Editing a nanobody against a bacterial DUF4326 protein

The target, a DUF4326 domain-containing protein or one domain of it: MPQTKVVNVNRDQYDVYIGRGSIWGNPFRIGVDGTRKEVIDKYRIYLENNEKLLYHLQTLRGKRLGCYCKPKDCHGDVIVNTLNNVLGI

The starting nanobody: QVQLQESGGGLVQPGGSLRLSCAASGSISSTATRGWYRQAPGKQRELVAAILSPRVPIYADSVKGRFTISRDNAKNTVYLQMNSLKPEDTAVYYCTAAYIRDDVKYWGQGTQVTVSS

A model of the two together, with the target as the first chain:
């Protein structure tokens, strides 16, 4: 099974959209809730405490996760790290 | 800082059962991911089962229906009930505690499970 990865929706084909408007979207906004790093760190805590998202997390295994962020860091990196590194699947 | 200690490993016949325990010393949040991994000789370590948050279990396909992960937060302990054991389940089993919120992951030292006649 391929590893889960984040792709830029304008540059690559994707399987699941994870940006704003999806259940996976980062509710924390750069400039309002912190820097890029700070809002990503807030997303880590948000995901860890969100059983509904964790329940659905397995559906993302092996998929290309579409967002507008890449090559910049984003919340999609948290999702990928959880699947690929925290769980190792 | 957390220390994890596995117990319950041993030698068992095919078709038998074992229950592994993983006690944690120190404070672990109920939102921590707790898991079991195994490594057979010459193979990569692989996920066996994990609990994401208090109630979200996941299993490797090879153990679904035979193994059950559970957690007892009062005892700061996770369990792996292994039924219908096969020789292919022979491995060192490691428990883990990890937080999605950061890169901190704790590993136990491992316990040997051997399934053989």
């Amino acid at each position: 099974m391929p590893q889960t990865k984040v792709v830029n929706v304008n540059r690559d084909q994707y399987d699941v959209y994870i940006g704003r408007g999806s259940i996976w979207g980062n509710p924390f906004r750069i400039g309002v809730d912190g820097t890029r790093k700070e809002v990503i760190d807030k997303y880590r805590i948000y995901l860890e405490n969100n059983e509904k998202l964790l329940y659905h997390l397995q559906t993302l295994r092996g998929k290309r996760l579409g967002c507008y962020c890449k090559p910049k860091d984003c919340h999609g990196d948290v999702i990928v790290n959880t699947l690929n590194n925290v769980l190792g699947i | 800082q957390v220390q994890l200690q596995e117990s319950g490993g041993g030698l068992v016949q095919p078709g038998g059962s074992l229950r592994l325990s993983c006690a944690a010393s120190g404070s672990i949040s109920s939102t921590a991911t707790r898991g079991w991994y195994r490594q057979a000789p010459g193979k990569q370590r692989e996920l066996v089962a994990a609990i994401l948050s208090p109630r979200v279990p996941i299993y490797a396909d090879s153990v679904k229906g035979r193994f059950t992960i559970s957690r007892d937060n009062a005892k700061n302990t996770v369990y792996l009930q292994m039924n219908s054991l096969k020789p292919e389940d022979t491995a060192v089993y490691y428990c883990t505690a990890a937080y999605i919120r950061d890169d901190v992951k704790y590993w136990g030292q491992g316990t040997q499970v051997t399934v053989s006649s």

The site is mostly helical, spanning target R44 to Q58 and V78 to L87, with G88 and I89 in a loop. It mixes charged side chains such as R44, E48 and E51 with nonpolar ones such as L54, V86 and L87. Numbering is sequential along each chain, with no antibody scheme, and every edit is to the binder. All structures here, and every gain, loss or tie, are estimated by computation rather than measured.

1. What does A98->V do? In CDR3, A98 only grazes target V86. The modelled interaction gets weaker, so the starting design remains the running best. Valine packs on target N85, a polar partner that may offer little reward for the added bulk.

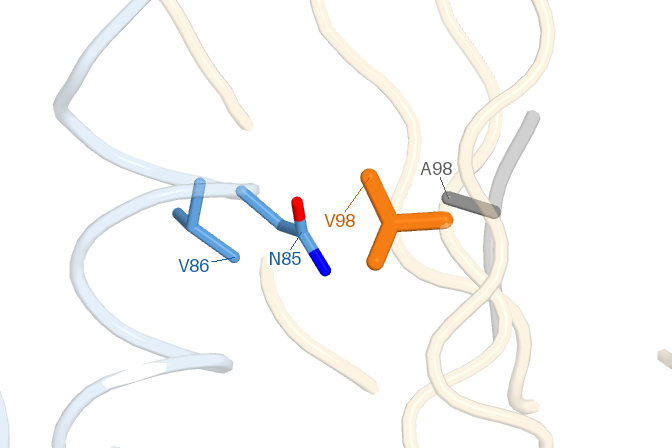
A98->V beside target N85 and V86; close-ups show old side chains gray, new ones orange and target residues blue. Only one of the repeated predictions is pictured each time, with dashes for its possible hydrogen bonds; only those that persist from model to model count as bonds in the text.

2. How does S53->K fare? This CDR2 serine brushes target E48, E51 and L54. The mutant is much less likely to bind, by the model. Lysine hydrogen-bonds to target N49, but binder I100 and R101 lose their backbone hydrogen bonds to target E48. Although its charge suits the nearby glutamates, its length probably disturbs the fit.

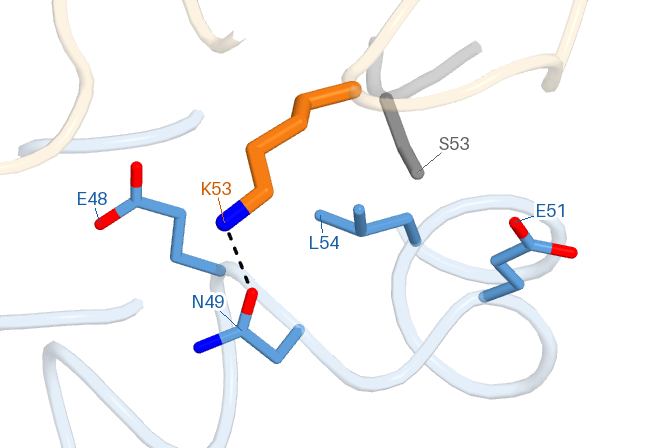
S53->K with target E48, N49, E51 and L54.

3. What comes of V56->A + Y99->L + R101->S? V56 in CDR2 rests on target L54. In CDR3, Y99 skims target E48, while R101 packs on target I45 and E48 and holds E48 by a salt bridge and a backbone hydrogen bond. Together the edits weaken the modelled interaction. A56 and L99 keep their predecessors' contacts; S101 packs on I45 and hydrogen-bonds to E48, without the bridge or backbone bond. No single edit can be blamed.

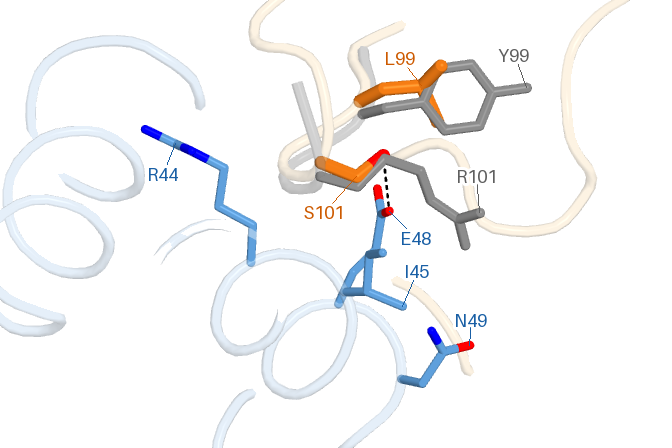
R101->S and Y99->L with target R44, I45, E48 and N49.

4. What about P54->Y? The CDR2 proline lightly touches target E51. By the model, binding becomes less likely. Tyrosine finds no steady partner, and the loop may miss proline's rigidity.

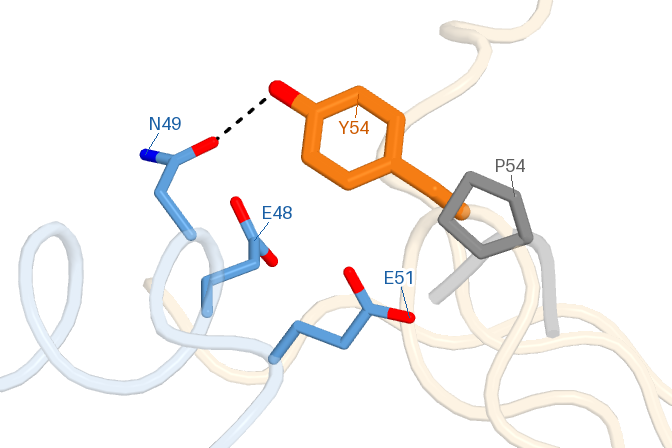
P54->Y near target E48, N49 and E51.

5. Where does I58->P + I100->V + D103->G lead? I58 in CDR2 packs on target Q58 and L87. In CDR3, I100 lies against target E48 and T82, its backbone hydrogen-bonded to E48, and D103 forms a salt bridge with target R44. The modelled interaction gets far weaker, and the binder cannot be placed reliably. Proline and glycine can both alter backbone shape, but the effects cannot be separated.

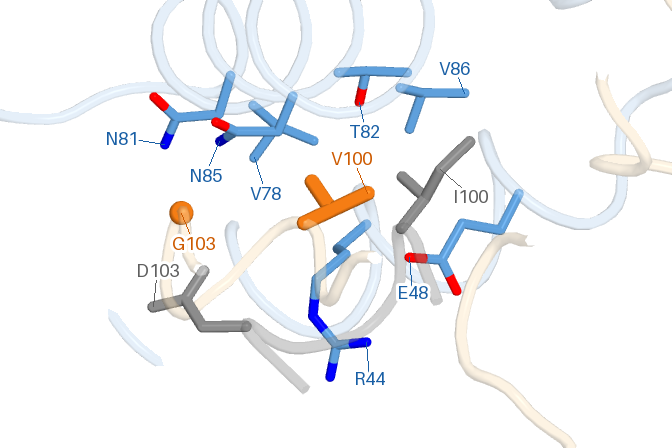
I100->V and D103->G with target R44, E48, N81 and T82.

6. What happens with I100->H? The isoleucine packs on target E48 and T82 and bonds to E48 through its backbone. The model finds this mutant far less likely to bind. Histidine touches target R44 and V86 instead, and neighbouring binder R101 loses its packing on target I45 and E48 and its backbone bond. A flat, polar ring seems to unseat this stretch of CDR3.

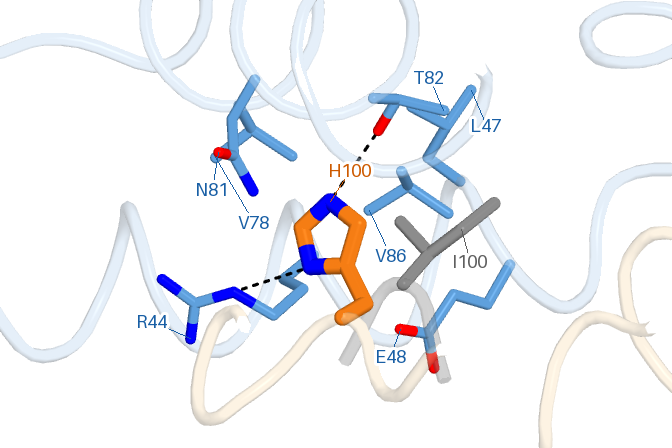
I100->H among target R44, E48, T82 and V86.

7. How does L52->Q + S53->D + K105->S turn out? L52 in CDR2 packs on target L54 and L87, S53 grazes target E48, E51 and L54, and K105 in CDR3 hydrogen-bonds to the backbone of target V86. Predicted binding weakens sharply, with no dependable pose. A polar group against leucines, an acid near glutamates and a shortened hydrogen-bond donor are all plausible causes.

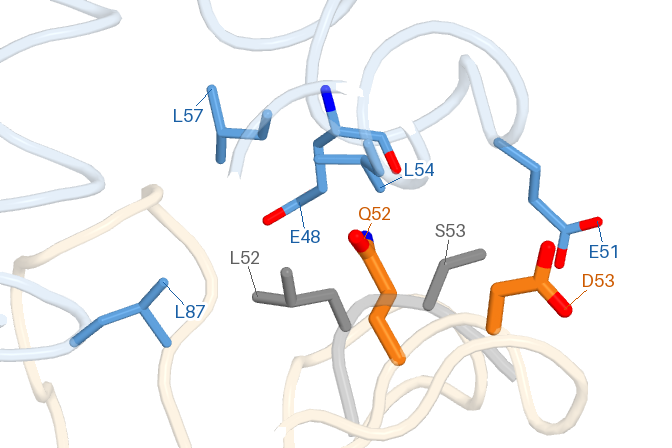
L52->Q and S53->D, laid onto the earlier design's pose, with target E48, E51, L54 and L87.

8. What does R101->K change? Arginine packs on target I45 and E48, with a salt bridge and a backbone bond to E48. The modelled interaction gets weaker. Lysine keeps the packing and backbone bond, but its side chain no longer pairs with E48, which suggests that positive charge alone does little here.

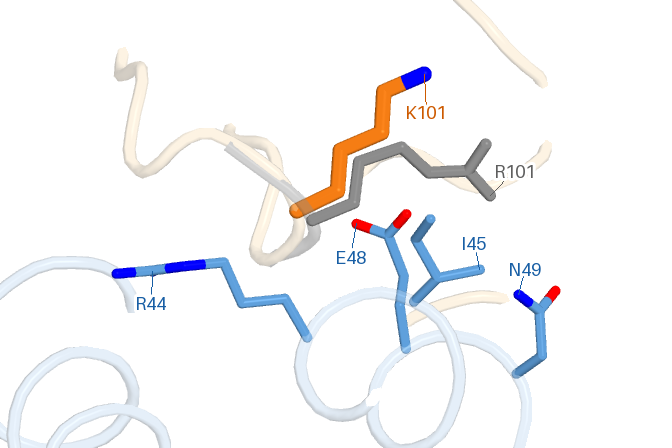
R101->K with target R44, I45, E48 and N49.

9. And I100->L? Again the edit replaces the residue that packs on target E48 and T82 and bonds to E48 by its backbone. This mutant is less likely to bind, by the model. Leucine keeps the packing and adds target V86, yet the backbone bonds from binder positions 100 and 101 both vanish. Isoleucine's particular branching probably helps position the loop.

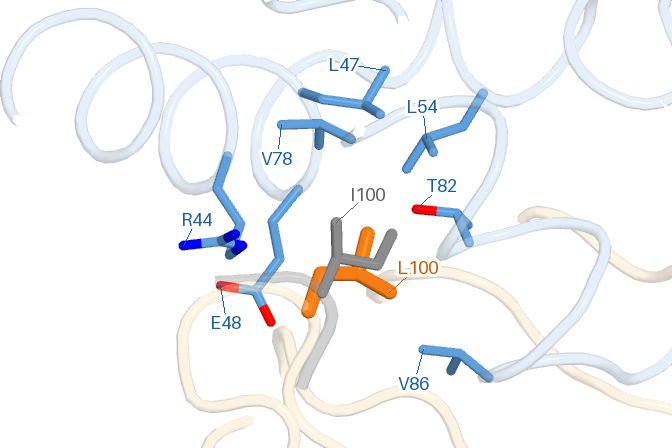
I100->L with target E48, T82 and V86.

10. What follows from T31->H + I100->Y + R101->Q? T31 in CDR1, I100 and R101 all touch target E48, with I100 also on target T82 and R101 on target I45. The modelled interaction becomes much weaker, and no trustworthy pose emerges. Tyrosine may fit position 100 as poorly as histidine, though it is not tested alone.

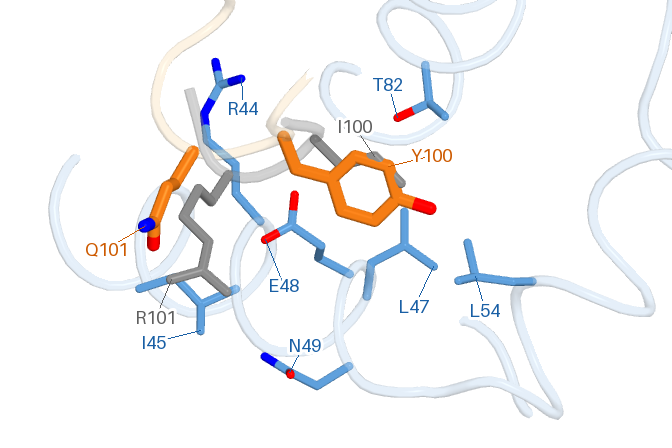
I100->Y and R101->Q, laid onto the earlier design's pose, with target I45, E48 and T82.

11. What is the effect of I58->V? The isoleucine sits against target Q58 and L87. The modelled interaction stays about the same, and the edit is not kept. Valine reaches only Q58, so this position's contact with L87 appears dispensable.

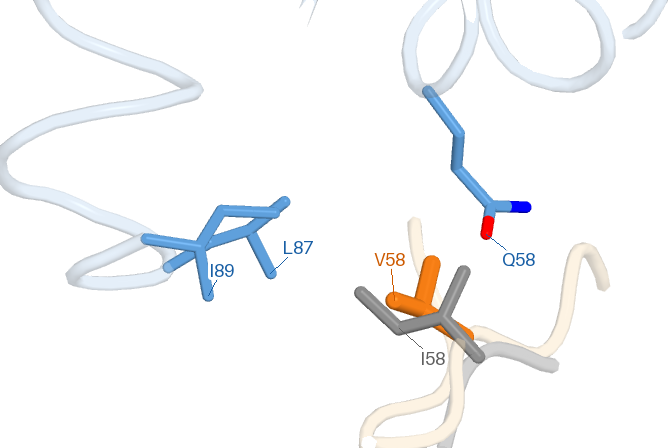
I58->V with target Q58, L87 and I89.

12. How does V56->F compare? Valine packs on target L54. Binding is much less likely, by the model. Phenylalanine touches target L54 and Y55, but over in CDR3, R101 loses its packing on target I45 and its backbone bond to target E48. The large ring may lever the binder out of position.

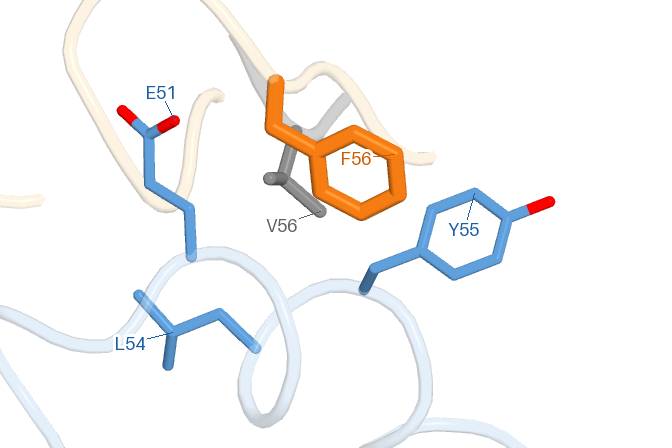
V56->F with target E51, L54 and Y55.

13. What about V56->A alone? The same valine, resting on target L54, now shrinks. Predicted binding is essentially unchanged, and the starting design is still the running best. Alanine keeps that contact, although binder I58 slips off target L87. A small side chain seems sufficient here.

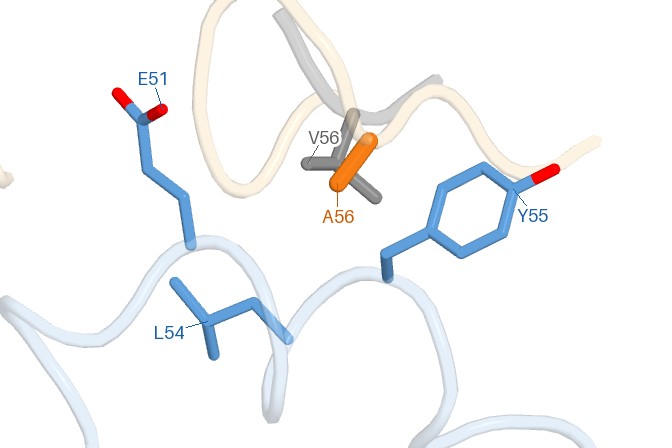
V56->A with target E51, L54 and Y55.

14. What does I58->L + R101->S + D103->N bring? I58 packs on target Q58 and L87, R101 touches target I45 and bridges to target E48, and D103 bridges to target R44. The modelled interaction gets stronger, making this mutant the running best. L58 keeps Q58, and N103 hydrogen-bonds to target N81. S101 packs on I45 and hydrogen-bonds to E48, this time retaining the backbone bond as well. Neutral hydrogen bonds can apparently replace these salt bridges, though the credit belongs to the set.

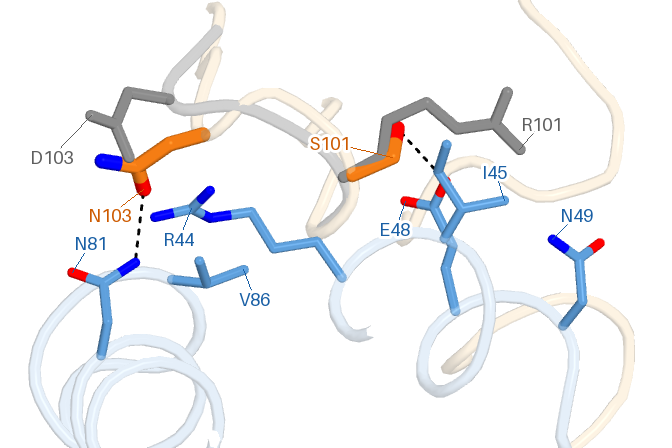
R101->S and D103->N with target R44, I45, E48 and N81.

15. How does D102->T play out? This CDR3 aspartate has no lasting contact with the target. The mutant is more likely to bind, by the model, and the edit joins the running best. Threonine makes no steady contact either, so contacts do not explain the gain.

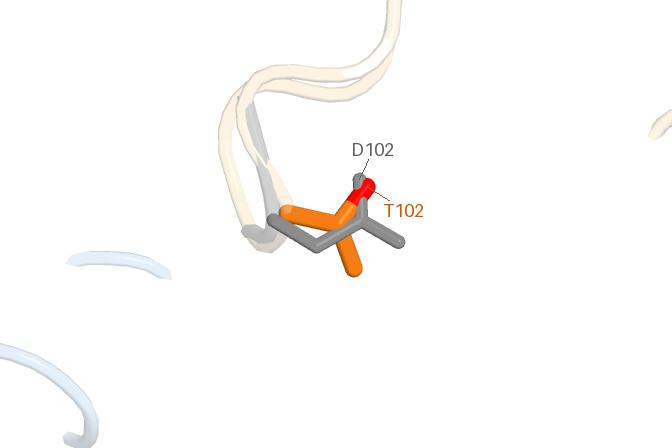
D102->T, with no target residue close enough to draw.

16. What if S101->R restores the arginine? Serine packs on target I45 and hydrogen-bonds to target E48 by both side chain and backbone. The modelled interaction weakens, so serine stays. Arginine regains the salt bridge and keeps I45 and the backbone bond, but binder S53 stops packing on E48. In this background, the compact side chain may let the loops settle better around the glutamate.

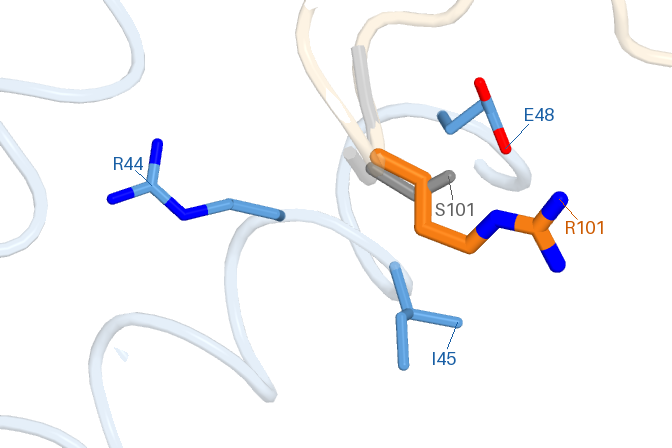
S101->R with target R44, I45 and E48.

17. What does T33->I do? The CDR1 threonine just reaches target L87. The modelled interaction gets stronger, and the edit is carried forward. Isoleucine packs on L87, a nonpolar match that probably drives the gain. Binder S53 also shifts from target E48 to hydrogen-bond and pack with target E51, binder P54 leaves E51, and binder I100 adds packing on target R44.

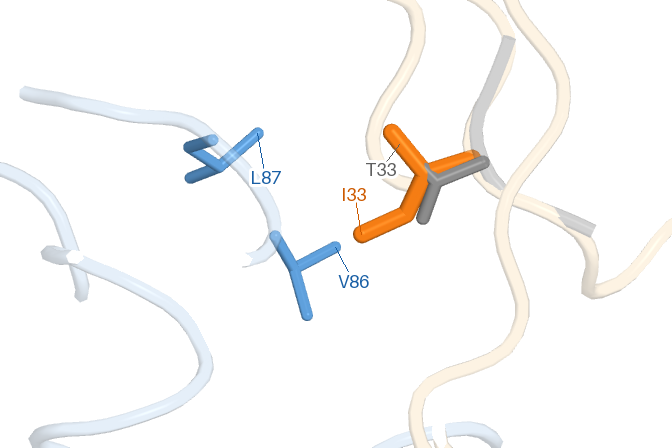
T33->I with target V86 and L87.

The best design overall carries T33->I + I58->L + R101->S + D102->T + D103->N. By the model, it is far more likely to bind than the start, and its interface is predicted with confidence.

Its sequence: QVQLQESGGGLVQPGGSLRLSCAASGSISSTAIRGWYRQAPGKQRELVAAILSPRVPLYADSVKGRFTISRDNAKNTVYLQMNSLKPEDTAVYYCTAAYISTNVKYWGQGTQVTVSS

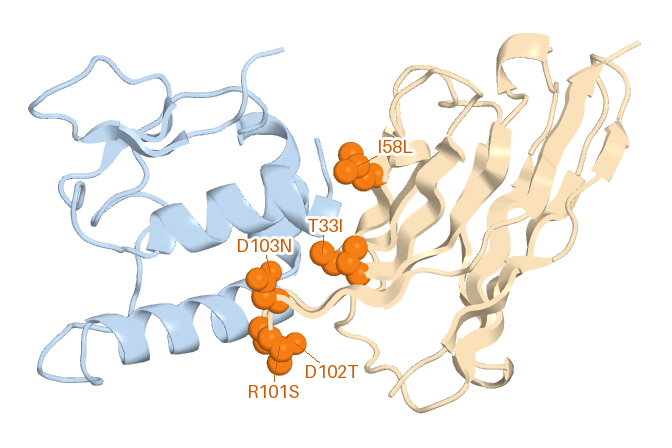
The whole final complex, with the target pale blue, the binder pale orange and side chains that differ from the start as orange spheres.

What does this target want from a binder? The predictions favor a close fit around target E48, with backbone hydrogen bonds from binder positions 100 and 101 and packing from binder T31. Isoleucine is preferred at 100, against target R44, L47, E48 and T82. In the improved background, serine beats arginine at 101 and threonine beats aspartate at 102, with binder N103 bonding to target N81.

The predictions also favor nonpolar cover for target L87, supplied by binder I33, Y37 and L52. Binder Y37 and K105 hydrogen-bond to the target backbone nearby, and binder L47 packs on target I89. Target E51 takes a hydrogen bond from binder S53 and a salt bridge from binder R55, while modest aliphatic side chains serve at binder 56 and 58. The predictions argue against extra bulk at binder 53, 54, 56 and 98, a ring or even leucine at 100, and any new contact that costs the backbone bonds to target E48.